# Fitting a helical minibinder to an HxlR-type protein

The binding site on this HTH hxlR-type domain-containing protein posed a problem of mixed chemistry. Positively charged arginines lay among exposed hydrophobic side chains, next to a proline-rich loop, so a binder had to cover greasy surface while accommodating charges that prefer water. The starting point was a helical minibinder of 93 residues.

Target sequence: MKKITSKSGCAVETTLSVIGGTWKPIILFRLLLGKMRFMQLAHSIPSVTQRMLTLQLRELECDGVILRTIYPEVPPRVEYELTELGFSLQPILEMMNDWGRNYQKINEVSNDNLDIT

Starting binder: MSKEEVLEKVVDAFENGTDEKKDGIIYYAQRLPDKYFDIVLDALEEIAKLKKENKKKPSKKNDERIEELKKEILEVFEKDGEEEFKKLVEYFQ

Co-folded model of the target and the binder:
């Protein structure tokens, strides 16, 4: 795990140091549904490159929120899943999603009002 | 099997292969030193995209870029990826 510090004195900074970035909350949200292999995750997140997905998964594993399990096959089968710590983020991830959906509704209503005139 | 022949099988798997085959290739590429797996994964993904474009509308520019990317991948395997490449050889036998 990397050292976690808060420069602002606000714990939200600590949370962002773990789940911040373009793809990390989305990856975690997908894994709420269950274990996934690399290409399953890649397909579920259009536009993320395989290189970027690799880097994001390594950081999430390093921070202890996902577990990477390697099964001894040829080639090895690799699965990703949330740890207990990762699952503790579920209420946060669900609220992020709910807030985003509501924000989309606000923009749709505003656009409809503009179209009326 | 030559290095070039194994690379062609890896490239074909990224274009046309199953997710399970791709996962296997990605596993071995991810074992490369950090700077080299970036090169290999980006190159394989770009080659697959260019080959799909060529099926729709052949392009000499795409052909040249594909060959350039293949050379980059081979250079990585020759310099710092021999062990991982040997695993790919075993996988595709």
């Amino acid at each position: 795990m990397k050292k976690i510090t808060s420069k602002s004195g606000c714990a939200v900074e600590t949370t962002l140091s773990v789940i911040g970035g373009t793809w990390k909350p989305i990856i975690l949200f997908r894994l709420l549904l269950g274990k996934m292999r690399f290409m399953q995750l890649a397909h579920s997140i259009p536009s993320v490159t395989q290189r970027m997905l690799t880097l994001q998964l390594r950081e999430l594993e390093c921070d202890g929120v996902i577990l990477r399990t390697i099964y001894p096959e040829v080639p090895p089968r690799v699965e990703y899943e949330l740890t207990e710590l990762g699952f503790s983020l579920q209420p946060i991830l669900e609220m992020m999603n709910d807030w985003g959906r509501n924000y989309q509704k606000i923009n749709e209503v505003s656009n409809d009002n503009l179209d009326i005139t | 099997m030559s290095k070039e022949e194994v690379l062609e099988k890896v490239v074909d798997a990224f274009e046309n292969g199953t997710d399970e085959k791709k996962d296997g290739i990605i596993y071995y590429a991810q074992r490369l030193p950090d700077k080299y797996f970036d090169i290999v994964l980006d190159a394989l993904e770009e080659i697959a995209k260019l080959k799909k474009e060529n099926k729709k509308k052949p392009s000499k520019k795409n052909d040249e870029r594909i060959e350039e990317l293949k050379k980059e991948i081979l250079e990585v395997f020759e310099k710092d990826g021999e062990e991982e490449f040997k695993k790919l050889v075993e996988y595709f036998q």

All structures were modelled, and computation rather than measurement decided whether each mutation strengthened binding, weakened it or left it alone.

## The contact face of binder helices 2 and 3

The first design combined Q30->D in helix 2 with D34->E in helix 3, and predicted affinity was about that of the start. Q30 had hydrogen-bonded to target T54. Aspartate lost that bond but formed salt bridges with target R58 and R68, while position 34 gave up its own bridge to R58. Gains and losses may have cancelled, and neither mutation was kept.

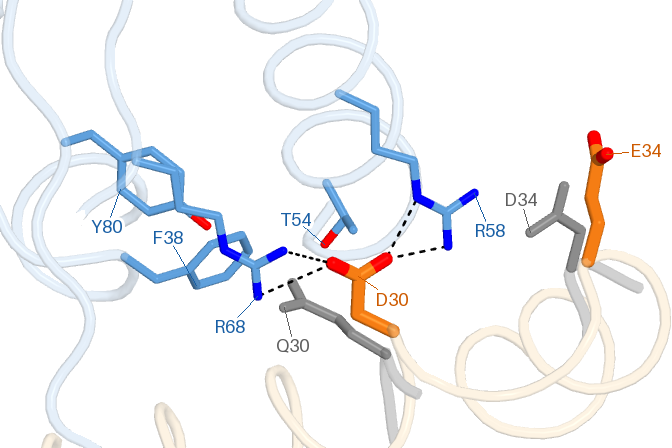
Q30->D and D34->E near target T54, R58 and R68, with old side chains gray, new ones orange and target residues blue. Only one of the repeated predictions is pictured each time, with dashes for its possible hydrogen bonds; the discussion ignores those that don't recur across predictions.

K22->L, in helix 2, had a negative predicted effect. Both lysine and leucine lay against target M39, so the more hydrophobic side chain found no new partner. Elsewhere, binder F37 traded target R58 for R51, but the contacts did not clearly explain the decline.

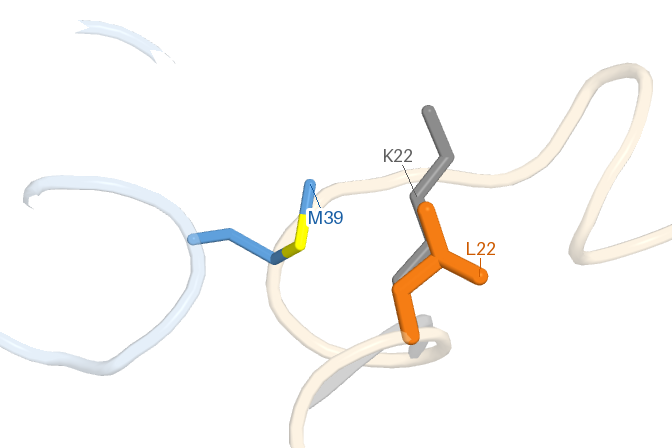
K22->L beside target M39.

With I26->V and F37->M together, predicted affinity was higher. In helix 2, the shorter valine still met target F38 but no longer reached M39. In helix 3, methionine retained phenylalanine's contacts with target T54 and R58, though not L55. Slimmer hydrophobic side chains may have let the helices settle more comfortably, but neither mutation could be credited alone. Both were carried forward in the new best design so far.

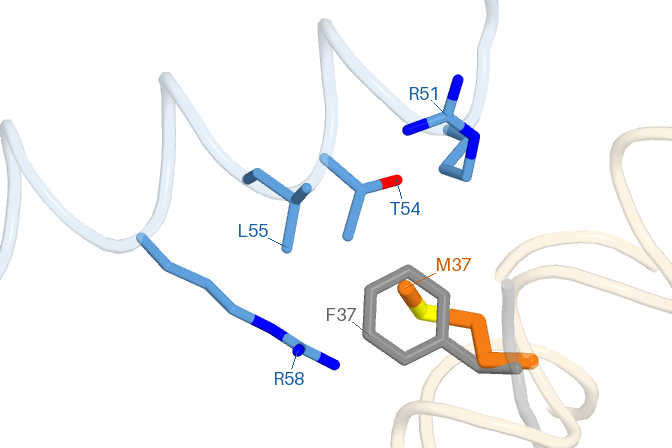
F37->M among target R51, T54, L55 and R58.

Adding D23->G and L41->K had a strongly negative predicted effect. In helix 2, D23 had formed a salt bridge with target R37 and a hydrogen bond to the backbone of M39. In helix 3, L41 had rested on target R51. The variant could not be placed reliably. Glycine removes the carboxylate and lysine brings positive charge near an arginine, so either could have been responsible.

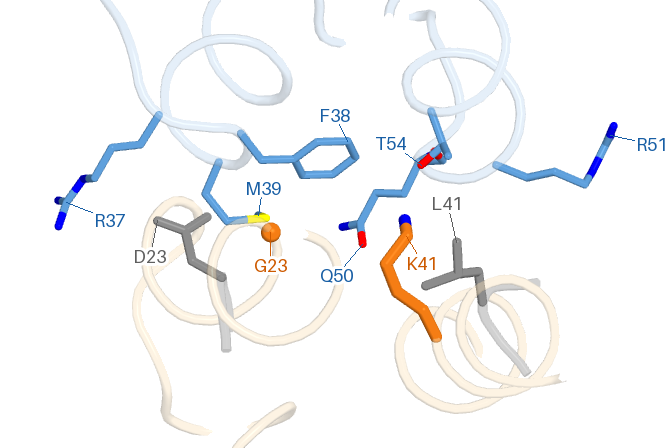
D23->G and L41->K laid onto the earlier design's pose, near target R37, M39 and R51.

D34->N left predicted affinity essentially unchanged and was not retained. The salt bridge to target R58 became a hydrogen bond, suggesting that a charge was dispensable here.

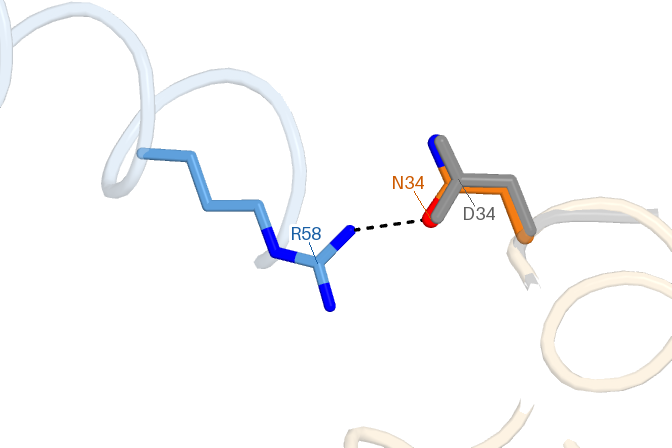
D34->N beside target R58.

## The target's proline loop and the surface around T54

Predicted affinity was lower for Y28->M with Q30->S than for the best design so far. In helix 2, Y28 had leaned on target P75, whereas methionine only grazed P76. Serine scarcely reached target T54 and R58, and the hydrogen bonds to them disappeared. Both mutations thinned the interface, and their shares of the loss could not be separated.

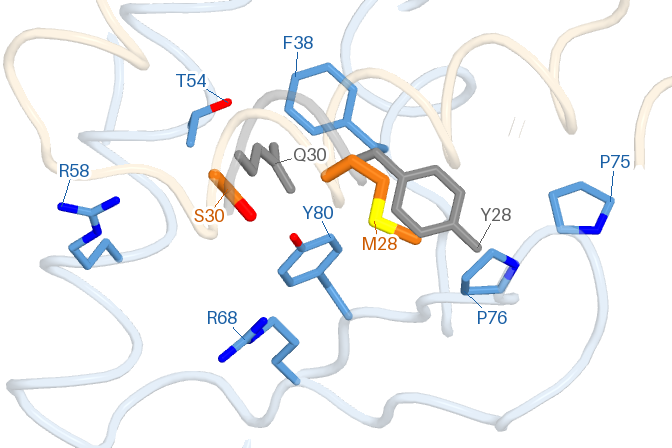
Y28->M and Q30->S with target T54, R58, P75 and P76.

The predicted effect of Y27->F, also in helix 2, was neutral. The ring stayed against target P76 and V78 and additionally met I70. The hydroxyl therefore seemed to contribute little, although tyrosine remained in the best design so far.

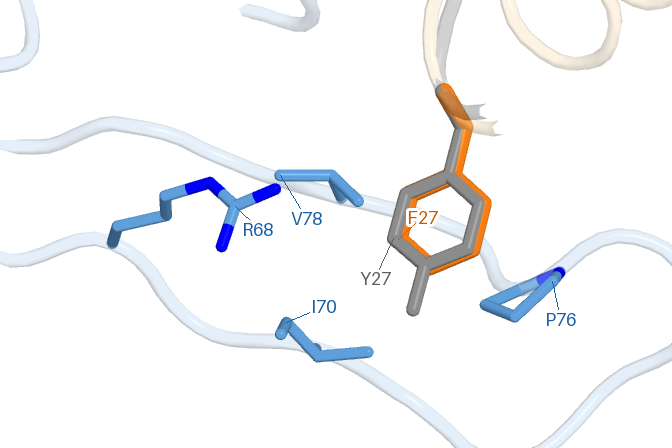
Y27->F near target I70, P76 and V78.

Pairing Q30->I with E45->H gave much lower predicted affinity. Q30 had hydrogen-bonded to target T54, and E45, in helix 3, to the backbone of target Q50. No dependable binding arrangement emerged for this design. Isoleucine's side chain cannot form hydrogen bonds and histidine differs from glutamate in shape and charge, so either polar attachment might have failed.

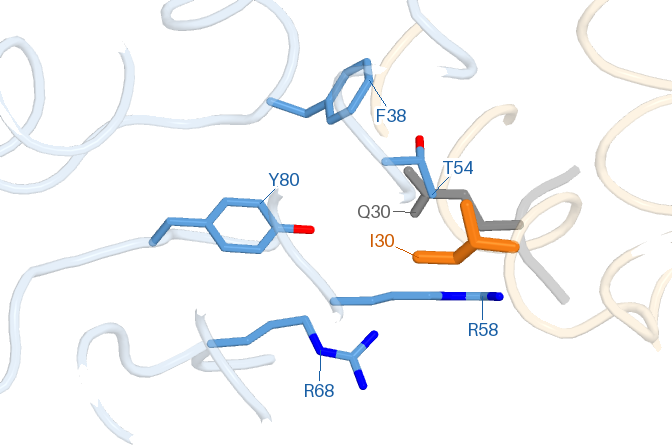
Q30->I near target F38, T54 and R58.

For V26->M, the predicted effect was large and negative. Valine had touched only target F38, while methionine extended to Q50 as well. The longer chain may have crowded this space, a reminder that an added contact need not be favorable.

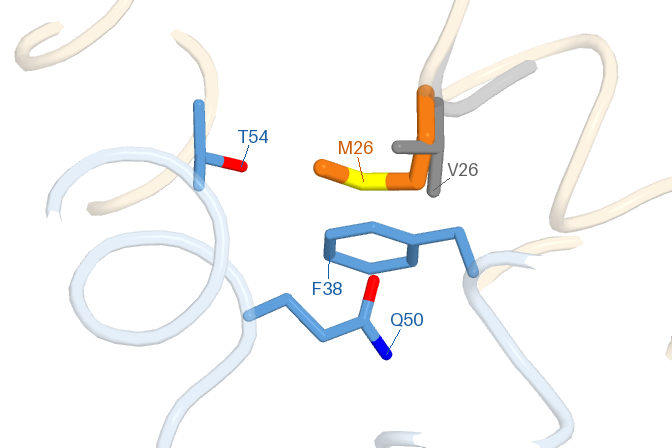
V26->M beside target F38, Q50 and T54.

## Binder helix 3 and the target's arginines

A design carrying M37->E and L41->F was far lower in predicted affinity. Glutamate replaced methionine's packing against target T54 and R58 with a salt bridge to R58. Phenylalanine kept leucine's contact with target R51 and reached Q50, which binder E45 ceased to lie against. Lost hydrophobic cover, crowding by the ring, or both could have outweighed the new charge pair.

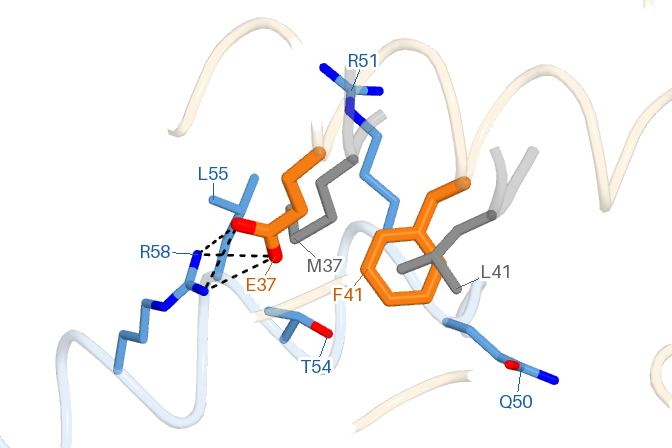
M37->E and L41->F facing target Q50, R51, T54 and R58.

E20->Q with D34->E made no appreciable difference to predicted affinity, and the pair was set aside. Position 20, in helix 2, only skimmed target R37 with either side chain. E34 lay against target L55 instead of bridging to R58, again suggesting that this bridge was optional.

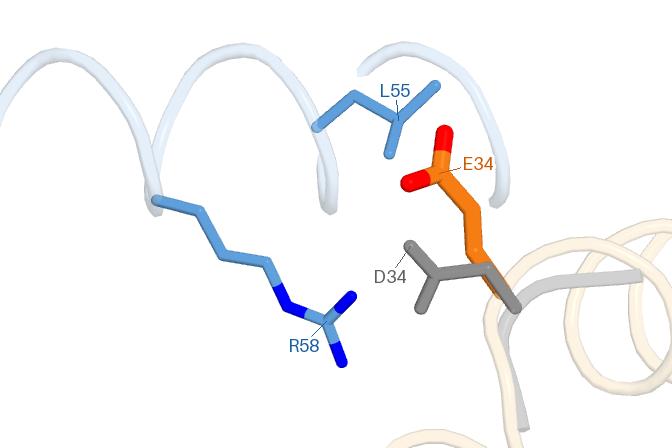
D34->E near target L55 and R58.

## Along binder helix 2

G24->K lowered predicted affinity. Glycine had hardly contacted target P75, whereas lysine pressed against it and hydrogen-bonded to the backbone of P75 and P76. The contacts alone did not explain the result, though confining a flexible, charged side chain may have cost more than those bonds returned.

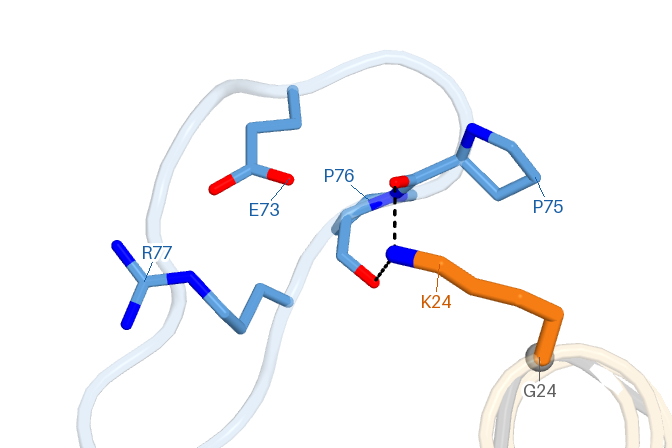
G24->K beside target E73, P75, P76 and R77.

On its own, Q30->F had a strongly negative predicted effect. Glutamine's hydrogen bond to target T54 was no longer possible, and the binder's placement became uncertain. Taken with the aspartate, serine and isoleucine designs, this suggested a need for a polar group with enough reach but modest bulk.

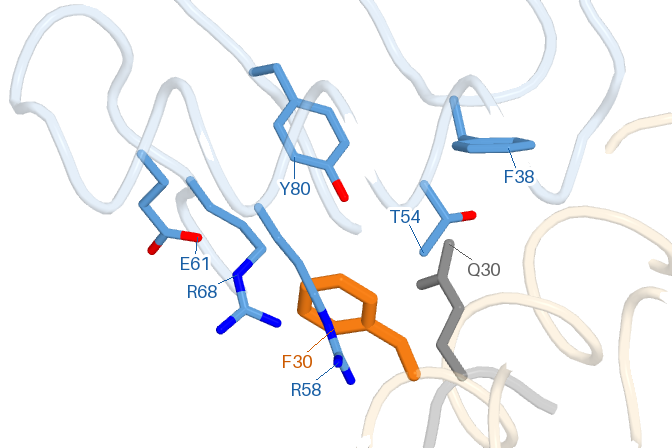
Q30->F among target F38, T54, R58, R68 and Y80.

Predicted affinity was also much lower with D23->F. The model gave no trustworthy complex, and a phenyl ring could reproduce neither the salt bridge to target R37 nor the hydrogen bond to the M39 backbone. This single mutation pointed to D23 as an anchor.

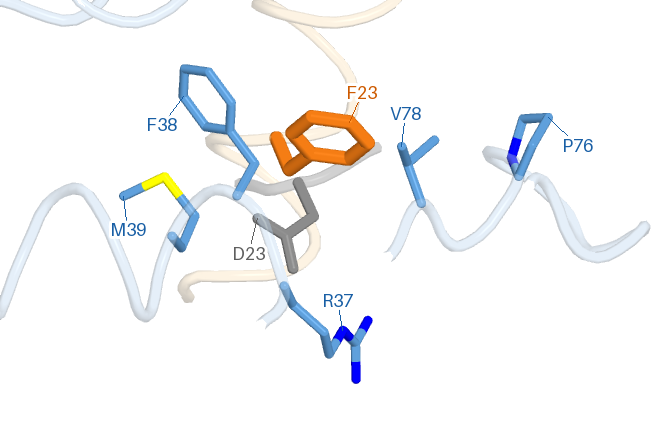
D23->F near target R37, F38 and M39.

Combining D23->Q with G24->W produced a large negative predicted effect. Here too the binding geometry was unresolved. Glutamine lacked the charge that had paired with target R37, and tryptophan added bulk where glycine had just brushed target P75. Either could have hurt, given the single mutations at these positions.

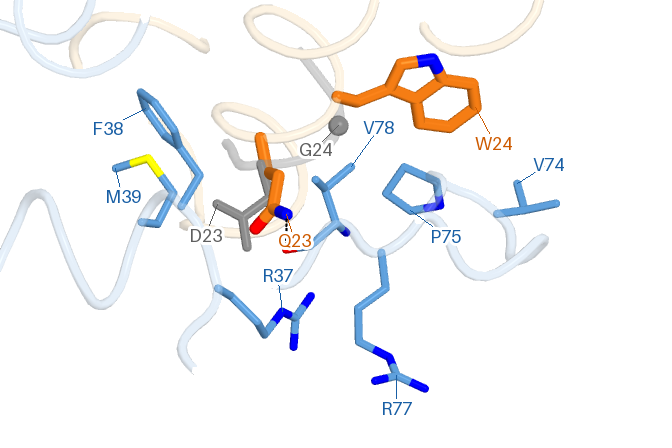
D23->Q and G24->W with target R37, M39, V74 and P75.

V26->S sent predicted affinity far lower. Serine still contacted target F38 and gained a hydrogen bond to Q50, but it probably offered the aromatic ring too little nonpolar surface. Alongside the methionine result, this implied that both size and hydrophobicity mattered.

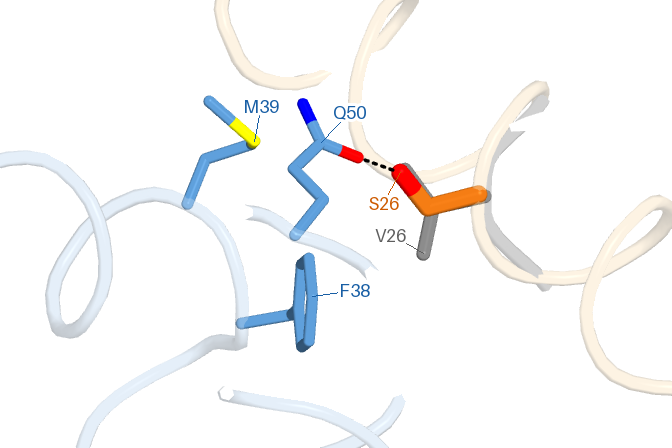
V26->S beside target F38, M39 and Q50.

## Binder aspartates facing target H43 and R51

The predicted effect of D19->A, in helix 2, was strongly negative. Aspartate had hydrogen-bonded to target H43 and nestled against M39. Alanine lost the bond and most of the packing, which probably accounted for the drop.

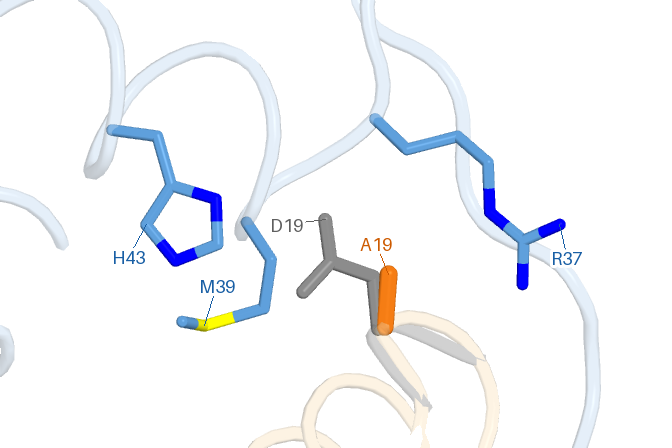
D19->A near target R37, M39 and H43.

With D38->A, in helix 3, predicted affinity was higher, and the mutation was kept. In the best design so far, D38 had lain against target R51 without forming a salt bridge. Alanine preserved that packing, and binder L41 gained contact with target Q50. Alanine favors helices and may also have avoided the cost of partly burying an unpaired carboxylate.

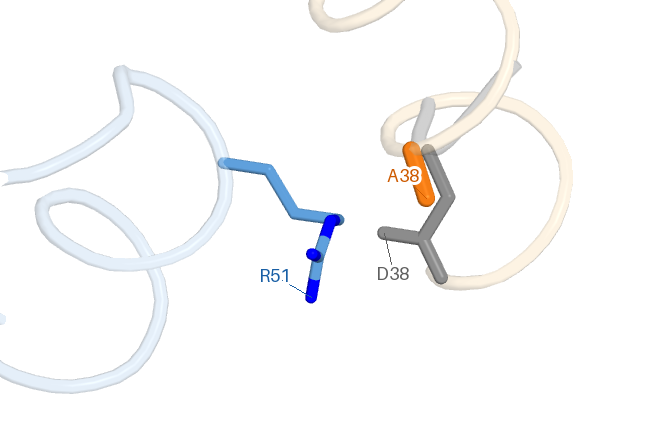
D38->A beside target R51.

## The whole interface

The best design overall carried I26->V, F37->M and D38->A. Its predicted affinity was much higher than that of the start, and its interface was modelled with confidence.

Final binder: MSKEEVLEKVVDAFENGTDEKKDGIVYYAQRLPDKYMAIVLDALEEIAKLKKENKKKPSKKNDERIEELKKEILEVFEKDGEEEFKKLVEYFQ

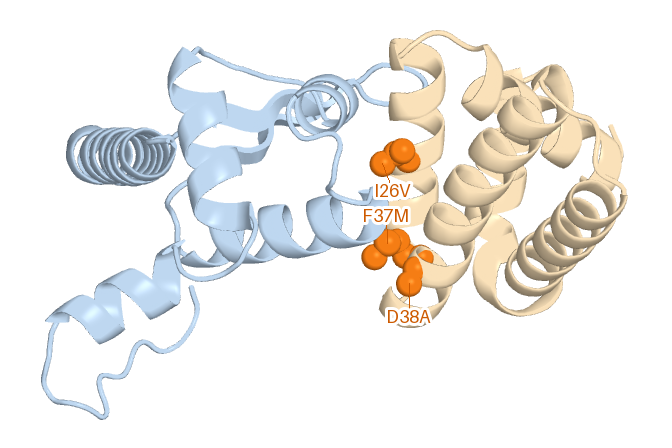
The final complex, with the target pale blue, the binder pale orange and side chains that differ from the start as orange spheres.

On binder helix 2, the predictions favored well-placed polar groups: D19 facing target H43, D23 engaging target R37 and the M39 backbone, and a medium-sized polar residue such as Q30 at target T54. They also favored compact, hydrophobic V26 against target F38, and lysine over leucine at position 22. Binder aromatics at 27, 28 and 91 covered the target's proline loop.

On binder helix 3, the preferred design placed flexible, nonpolar M37 against target R51, T54 and L55, small A38 against R51, and L41 against Q50. Binder D42 paired with target R51 and binder E45 bonded to the target Q50 backbone, though neither was tested alone. Position 34 tolerated other polar residues.

The predictions argued against replacing binder D19 or D23, putting a large side chain at 24, using methionine or serine at 26, or making 30 hydrophobic. Designs that introduced charge at 37 or 41 also fared poorly, although each carried a second mutation. Overall, the models favored side chains that suited the local space and polarity over those that simply added contacts.